A phenylalanine on one of the β-strands of the target, a HicB family protein from Planctomycetota, was the most distinctive residue of the site, with side chains from different binder helices gathered against it. The binder was an 81-residue, three-helix minibinder. All structures and binding effects described here were computed, not measured.

Target sequence: MSTRSKESSGRKAKASKLLDRPFDPALLKRARKIACGYRLVLEVDKEAGFIGSSVELPGVFADGPTPDSCVEATQQALAFAVATMIECGQNPPAPASTDKRDVQVNVRLTAHEKSLLQEAARRLGFKGISDFVRIAALERTSAA

Starting binder sequence: NELLDIVYRFFEFGGSGSFEESYEYALELFEDLASLIEEYEDSDDDDDDDEEYLDMAERLASFVKFYLDSYRSILRRRRRR

Here is the predicted structure of the unmutated complex.
């Protein structure tokens, strides 16, 4: 006796119920493994905090008020995107980096802002502007 | 057919545009998906292909909506005005 009279055809819930549709656990586990290898890009945004994306799936975005929460949200969104692609019969992109997950911060600056930050980074002994910006942003989230 | 094109456009497109363009594109995709789902739900057709197609469309719409809700949160914070 199979479950044919069950709710397989009765799952015609309204669109608002789509968020209650869990992925097959094995599929999601596989998707998380693939997405875990993707290269993350974090952007500092004065108004939104941090915006996360990836190199391999640039159309997927997430955000968070701290770098840690932004990374978690971005990785979750990527895993869901990969799981969705697999369910739809598409091949997710291969990770650009296979050894380690590199987190990149991209910031958009005026020419004046860039000059100020580059000079400060040099003066304070940072390897470059991105290292300085990363540390400064983290200090802001810690110090309040 | 149309659904697969929407999926392809969404996951491939975002890298060529700005954050705001990606959001506008996702809005279009969600509206297209929602219309498609409503069209199929109003049909009394029990075709197996239609049912699998609808199930896939609902999954895609759920993901796009989840993504849009995050995006709207970002836009609200940016626009504070």
């Amino acid at each position: 006796m199979s479950t044919r009279s069950k709710e397989s055809s009765g799952r015609k819930a309204k669109a608002s119920k789509l968020l209650d549709r869990p992925f097959d656990p094995a599929l999601l586990k596989r998707a998380r493994k693939i997405a875990c290898g993707y290269r993350l890009v974090l952007e500092v945004d004065k108004e939104a905090g941090f915006i996360g994306s990836s190199v391999e799936l640039p159309g997927v975005f997430a955000d968070g008020p701290t770098p840690d929460s932004c990374v978690e949200a971005t990785q979750q969104a990527l895993a869901f995107a990969v799981a969705t692609m697999i369910e739809c019969g598409q091949n997710p992109p291969a990770p650009a980096s296979t050894d380690k997950r590199d987190v990149q911060v991209n910031v958009r600056l005026t020419a004046h802002e860039k000059s100020l930050l580059q000079e400060a980074a040099r003066r304070l002994g940072f390897k470059g502007i991105s290292d300085f910006v990363r540390i400064a942003a983290l200090e802001r989230t810690s110090a309040a | 057919n149309e659904l697969l094109d929407i999926v392809y456009r969404f996951f491939e497109f975002g890298g060529s545009g700005s954050f705001e363009e990606s959001y506008e594109y996702a809005l279009e995709l969600f509206e297209d998906l929602a219309s498609l789902i409503e069209e199929y739900e109003d049909s009394d057709d029990d075709d197996d292909d239609d049912e699998e197609y609808l199930d896939m469309a609902e999954r895609l719409a759920s993901f796009v909506k989840f993504y849009l809700d995050s995006y709207r949160s970002i836009l609200r914070r940016r626009r504070r005005r």

That phenylalanine, F61, belonged to a largely hydrophobic target surface that included I51, V60 and a helix bearing A77, F80, A81, M85 and C88. The charged target residues R21, D45, D63 and E87 bordered it. Each variant was compared with the parent sequence, meaning the best design up to that point.

## Variant 1: E31D and S62A

Together, E31D and S62A left computed binding essentially unchanged. Binder position 31, in helix 2, had no lasting target contact with either acid. In helix 3, alanine still rested against target L18 but lost the serine's hydrogen bond to its backbone, suggesting that this bond contributed little. Neither substitution was kept.

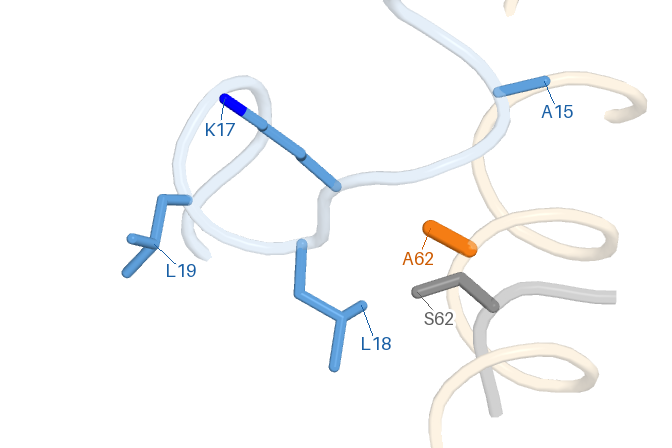
S62A near target L18 and L19, with the old side chain in gray, the new one in orange and target residues in blue. Throughout, dashed lines are the polar contacts of just the one model drawn; a bond that most other predictions lack is treated as absent in the text.

## Variant 2: V7L and Y67Q

The combination of V7L and Y67Q was predicted to strengthen binding. In helix 1, valine had reached only target Q90, whereas the longer leucine also met the hydrophobic M85 and C88. In helix 3, tyrosine had lain against target V60 and F61 and hydrogen-bonded to the G59 backbone. Glutamine kept the V60 contact and bonded to the F61 backbone instead, a pairing that suits an amide beside a strand.

The binder also shifted, bringing its F11 onto target V60. Either substitution could have driven the gain, and both entered the parent sequence.

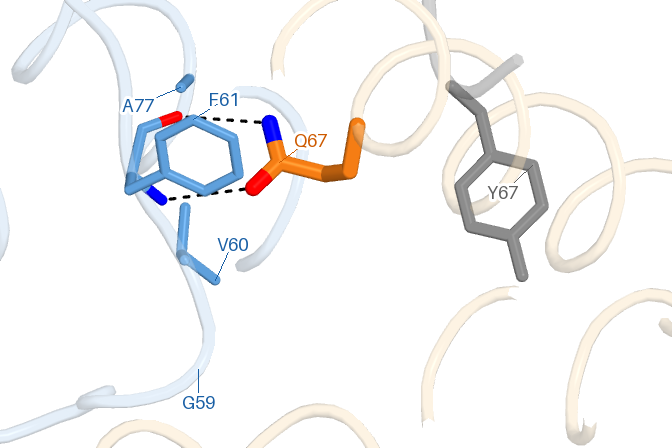
Y67Q beside target G59, V60 and F61.

## Variant 3: Y8N

Y8N had a neutral predicted effect. The tyrosine in binder helix 1 had made no persistent target contact, and asparagine only grazed target Q90, so the ring seemed dispensable. The parent sequence was retained.

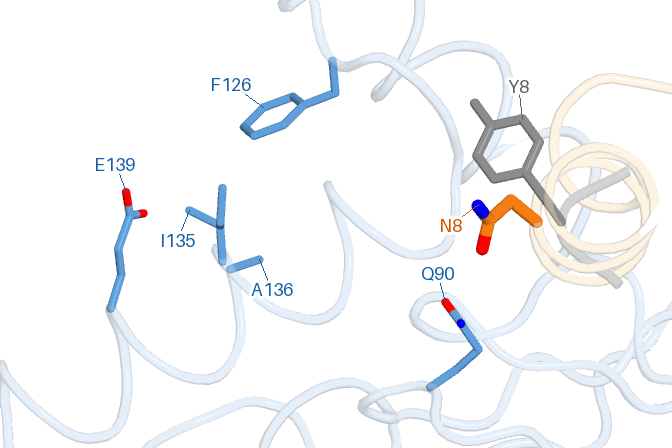
Y8N with target Q90, F126 and E139.

## Variant 4: Y8E

Computed binding held level with Y8E. Glutamate likewise just brushed target Q90, and although the binder moved, the new charge found no salt-bridge partner. The substitution was dropped.

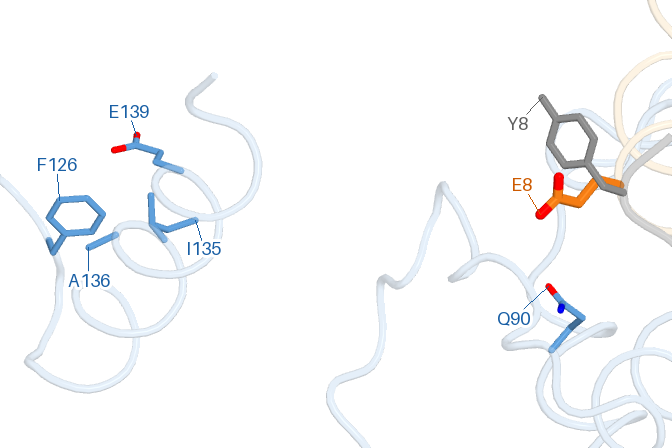
Y8E with target Q90, I135 and E139.

## Variant 5: F13S and S62Y

With F13S and S62Y, computed binding went down. Binder position 13, in helix 1, had no regular target contact before or after. At position 62, serine had only skimmed target L19, while tyrosine lay against both L18 and L19.

The added contact did not explain the decline. The ring may have been too bulky there, or losing F13 may have loosened the binder's own packing. Both substitutions were discarded.

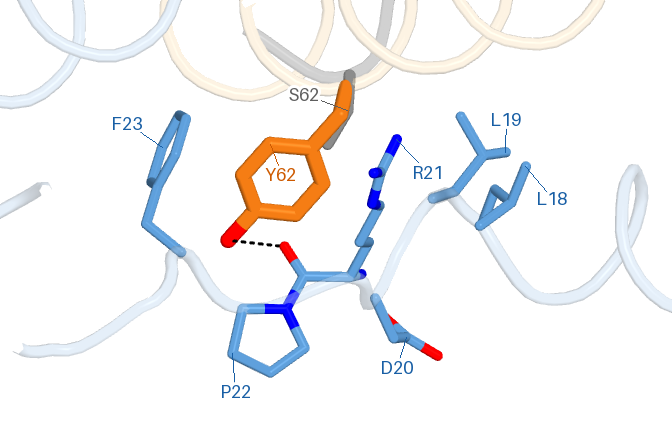
S62Y near target L18, L19 and R21.

## Variant 6: G14M and I74T

G14M with I74T was predicted to leave binding much as it was. The binder's loop glycine had lightly touched target P58 and G59; methionine reached L57, G59 and V60, with a hydrogen bond between its backbone and that of G59. In helix 3, threonine gave up isoleucine's contact with target I51 but stayed against D63 and hydrogen-bonded to it.

As the binder shifted, its F11 left target V60 and A81 and met Q90. Gains and losses may have cancelled, and the parent sequence stood.

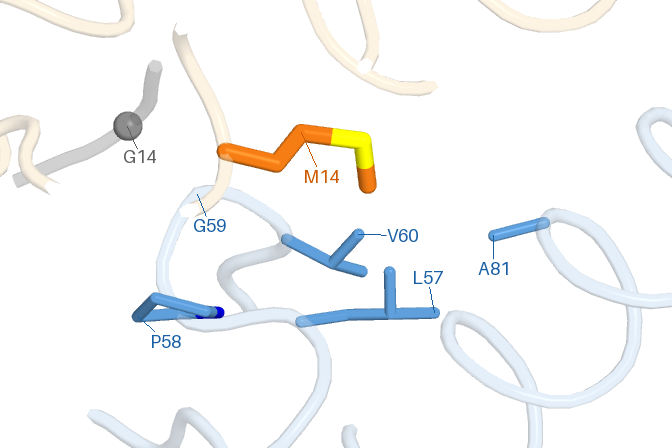
G14M beside target L57, G59 and V60.

## Variant 7: L7R

The predicted effect of L7R was negligible. Arginine retained leucine's contacts with target C88 and Q90, lost M85 and added a hydrogen bond to the C88 backbone, while binder F11 lost its contact with target V60. Arginine's long aliphatic stem probably stood in for part of the leucine. L7 was retained.

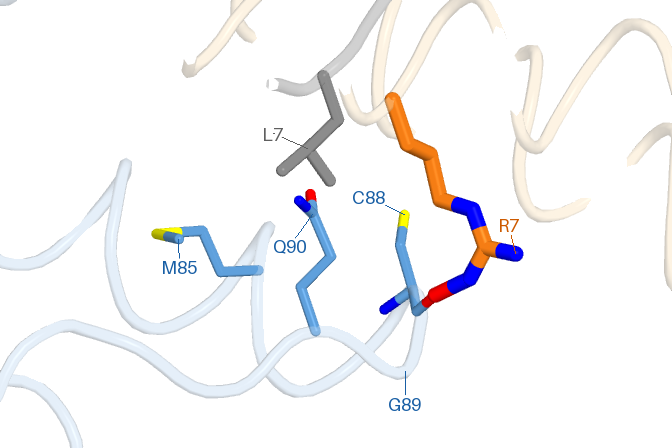
L7R among target M85, C88 and Q90.

## Variant 8: A61L

A61L made no appreciable difference to computed binding. The alanine in binder helix 3 had no consistent target contact, and leucine merely grazed target A15 as the pose shifted. The added bulk apparently found little surface to cover, and it was not adopted.

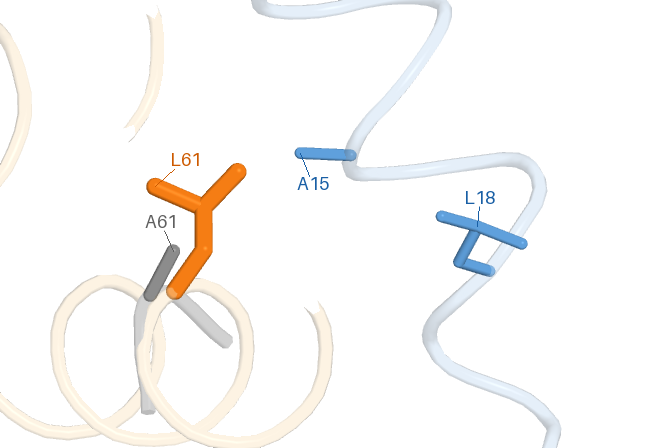
A61L near target A15 and L18.

## Variant 9: A61V and Q67R

A61V together with Q67R was predicted to weaken binding. The complex could not be modelled reliably, so the new contacts were unknown. In the parent sequence, binder A61 had stood clear of the target, while Q67 touched target V60 and hydrogen-bonded to the F61 backbone.

A longer, charged arginine may have fitted poorly in that largely hydrophobic spot. Valine also favors helices less than alanine does, however, and the two effects were not separated. Neither substitution was carried forward.

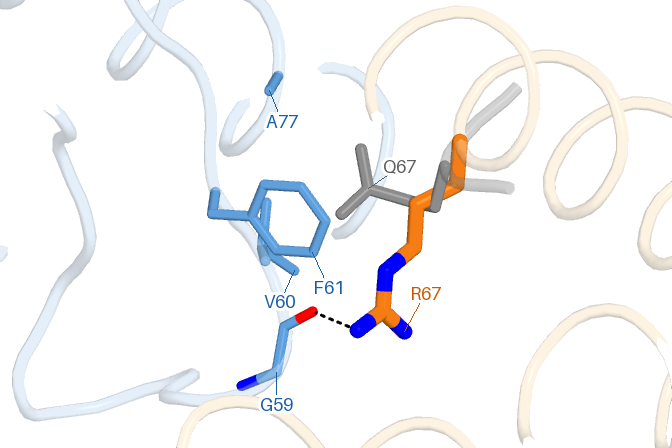
Q67R with target G59, V60 and F61.

## Variant 10: Y8Q and G14N

For Y8Q and G14N, the predicted effect was neutral. Glutamine at binder position 8 made only a glancing contact with target Q90. Asparagine sat more firmly against target G59 than glycine had, and binder Y71 and D55 gained hydrogen bonds to G59 and R21, respectively. These additions brought no evident benefit, and the parent sequence was unchanged.

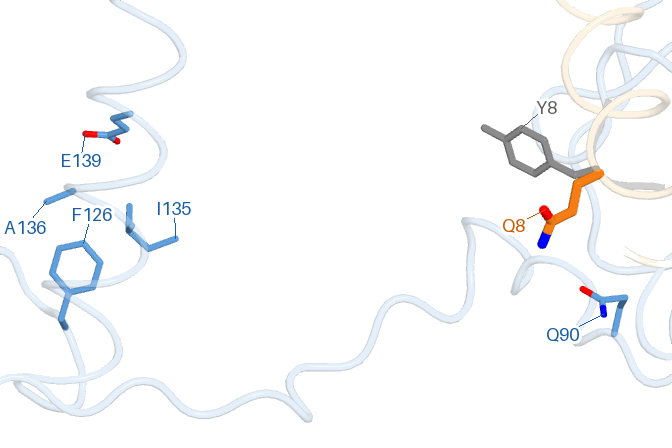
Y8Q with target Q90, F126 and I135.

## Variant 11: Y8E and E41A

Computed binding stayed about the same when Y8E was paired with E41A. Binder E8, like the tyrosine, made no lasting target contact. In helix 2, alanine exchanged glutamate's faint contact with target K17 for an equally faint one with K6. Both positions appeared peripheral, and neither substitution was kept.

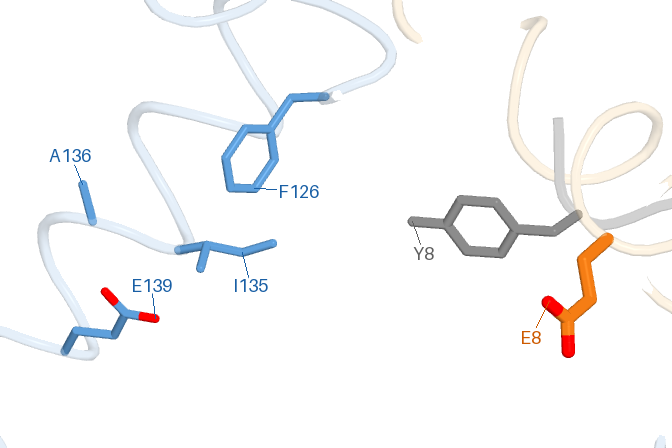
Y8E with target F126, I135 and E139.

## Variant 12: S16A

S16A did not noticeably move computed binding. Neither residue engaged the target from this position in the loop between binder helices 1 and 2, so the hydroxyl presumably had no interface role. Serine was retained.

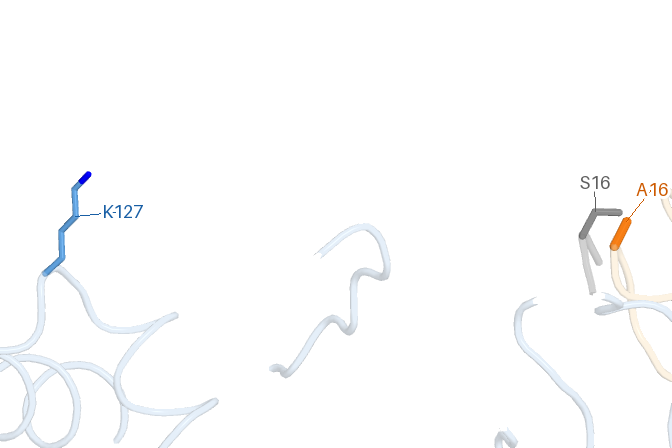
S16A with target K127.

## Variant 13: A34H

A34H was predicted neither to strengthen nor to weaken binding. Alanine in binder helix 2 had no regular target contact, and histidine just reached target A15, probably too lightly to matter. The parent sequence was kept.

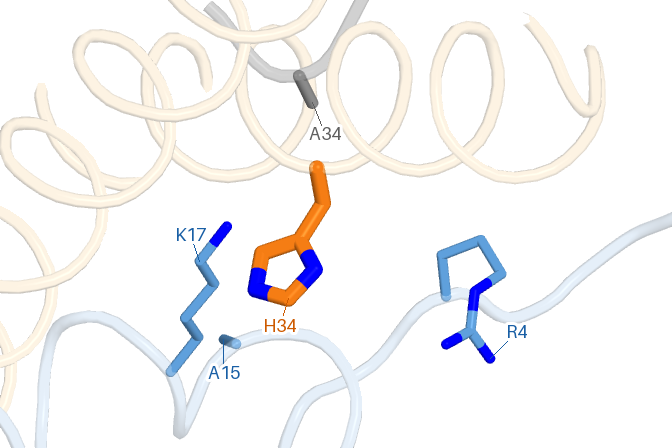
A34H with target R4, A15 and K17.

## Variant 14: F13L and E41Q

F13L and E41Q together left computed binding level. Binder position 13 remained clear of the target, while Q41 settled against target R11 in place of glutamate's slight contact with K17. Binder S62 also hydrogen-bonded to the target L18 backbone, and binder K65 met L19.

Neither substitution was adopted. The tolerance of leucine did not resolve variant 5, since leucine preserves hydrophobic character that serine lacks.

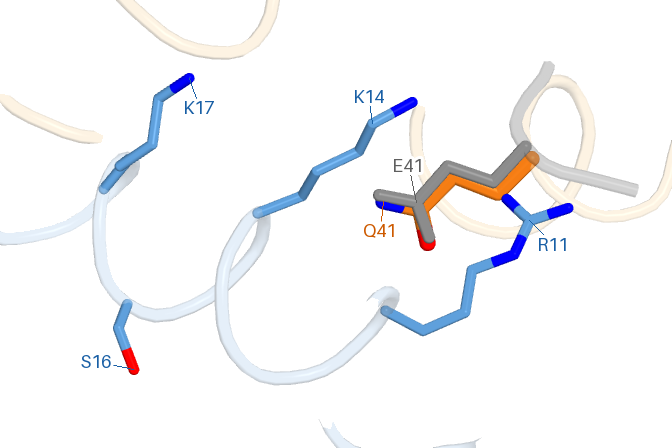
E41Q near target R11, K14 and K17.

## Variant 15: D55W and F66M

Combining D55W with F66M had little predicted effect. In binder helix 3, tryptophan replaced aspartate's salt bridge to target R21 with packing against R21 and E87, plus a backbone hydrogen bond to R21. Methionine covered target A77 and F80 as phenylalanine had, suggesting that this patch accepted a flexible hydrophobic chain as well as a ring. The parent sequence stayed in place.

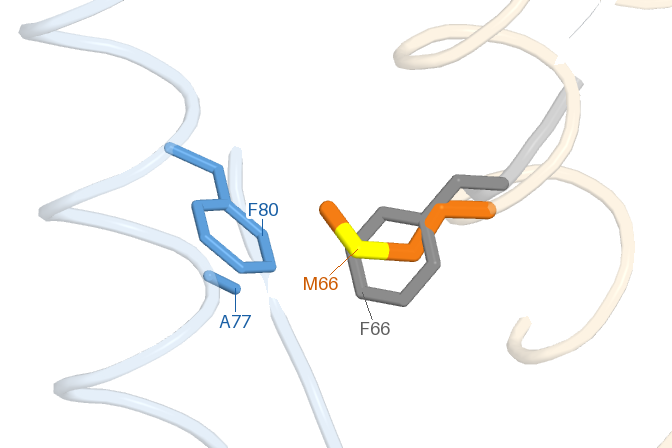
F66M against target A77 and F80.

## Variant 16: D55W and S70F

With D55W and S70F, computed binding went up sharply. Tryptophan again traded the salt bridge for contacts with target R21 and E87, this time also hydrogen-bonding to E87. Farther along binder helix 3, serine had scarcely reached target F61, whereas phenylalanine spread across I51, F61, A62 and D63. Binder R78 gained a contact with target E47, and Q67 lost its contact with V60.

The ring plausibly buried hydrophobic strand surface that serine had left uncovered, though this variant alone could not apportion the gain. Both substitutions joined the parent sequence.

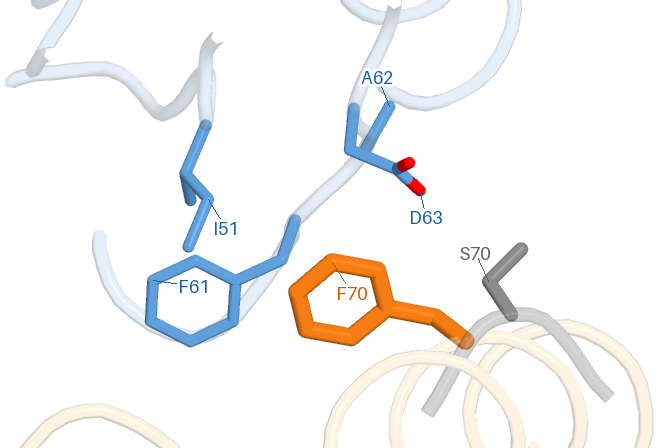
S70F against target I51, F61, A62 and D63.

## Variant 17: W55D

The reversion W55D had a positive predicted effect. Aspartate gave up tryptophan's packing and hydrogen bonds with target R21 and E87 and only grazed R21, without restoring the salt bridge. Binder L7 and Q67 regained target C88 and V60, while binder Y8 lost a hydrogen bond to Q90 and R78 left E47.

The local contacts did not explain the improvement, though the smaller residue may have let the rest of the interface settle. This became the parent sequence. It differed from variant 2 only by S70F, which isolated that substitution as the source of the large predicted gain.

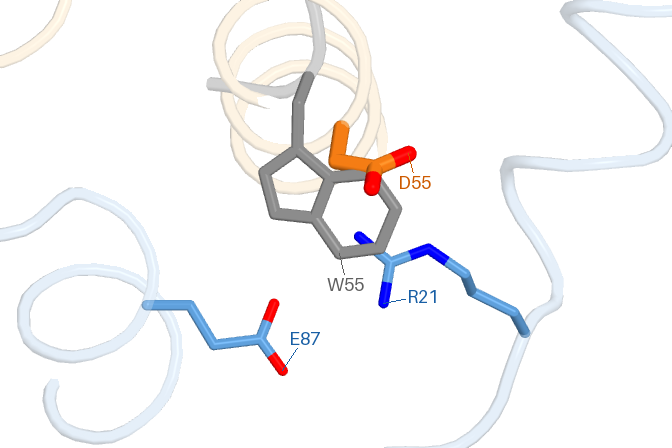
W55D beside target R21 and E87.

## Variant 18: R59Y

R59Y left computed binding roughly where it was. Arginine in binder helix 3 had contacted target F23 and T84, formed a salt bridge with E87 and hydrogen-bonded to the R21 backbone, but it also sat near R21's positive charge. Tyrosine kept only the packing with F23 and E87, while binder L60 picked up T84. Relief of charge repulsion may have offset the lost polar bonds. Arginine was retained.

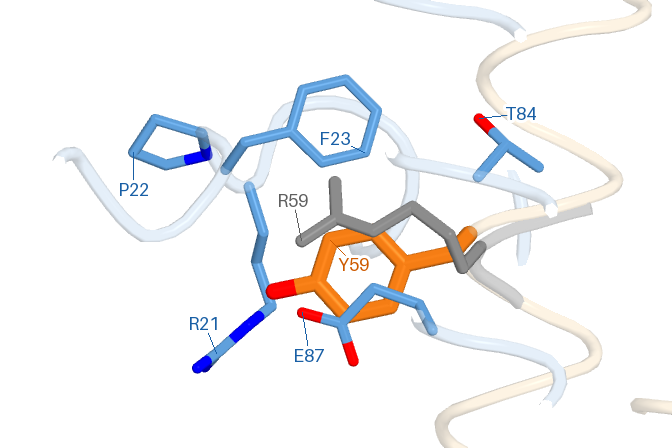
R59Y among target R21, F23 and E87.

## What the predictions favor

The best design was variant 17, which carried V7L, Y67Q and S70F. Its interface was modelled with confidence, and its predicted binding was far stronger than that of the starting design.

Final binder sequence: NELLDILYRFFEFGGSGSFEESYEYALELFEDLASLIEEYEDSDDDDDDDEEYLDMAERLASFVKFQLDFYRSILRRRRRR

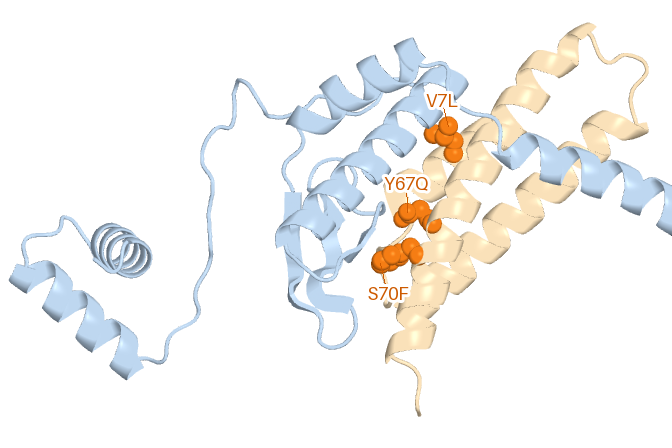
The final complex, with the target in pale blue, the binder in pale orange and side chains that differ from the start as orange spheres.

Above all, the predictions favored covering the target strands around I51 and F61 with a large hydrophobic side chain, phenylalanine at binder position 70, supported by F19, Y71 and I74. They also favored the pairing of glutamine at 67, bonded to the target F61 backbone, with leucine at 7, against C88 and Q90.

Binder F11, F63 and F66 covered the hydrophobic target helix from A77 to M85, and methionine appeared acceptable at 66. Around the rim, binder R77, R78 and R59 paired with target D63, D45 and E87; of these, only R59 was varied, and it was replaceable by tyrosine. Substitutions at binder positions 8, 14, 16, 31, 34 and 41 offered no evident gain.

The predictions argued against tryptophan in place of aspartate at binder position 55 once F70 was present, despite its additional contacts. They also disfavored F13S with S62Y and A61V with Q67R, although in neither pair was the responsible substitution isolated.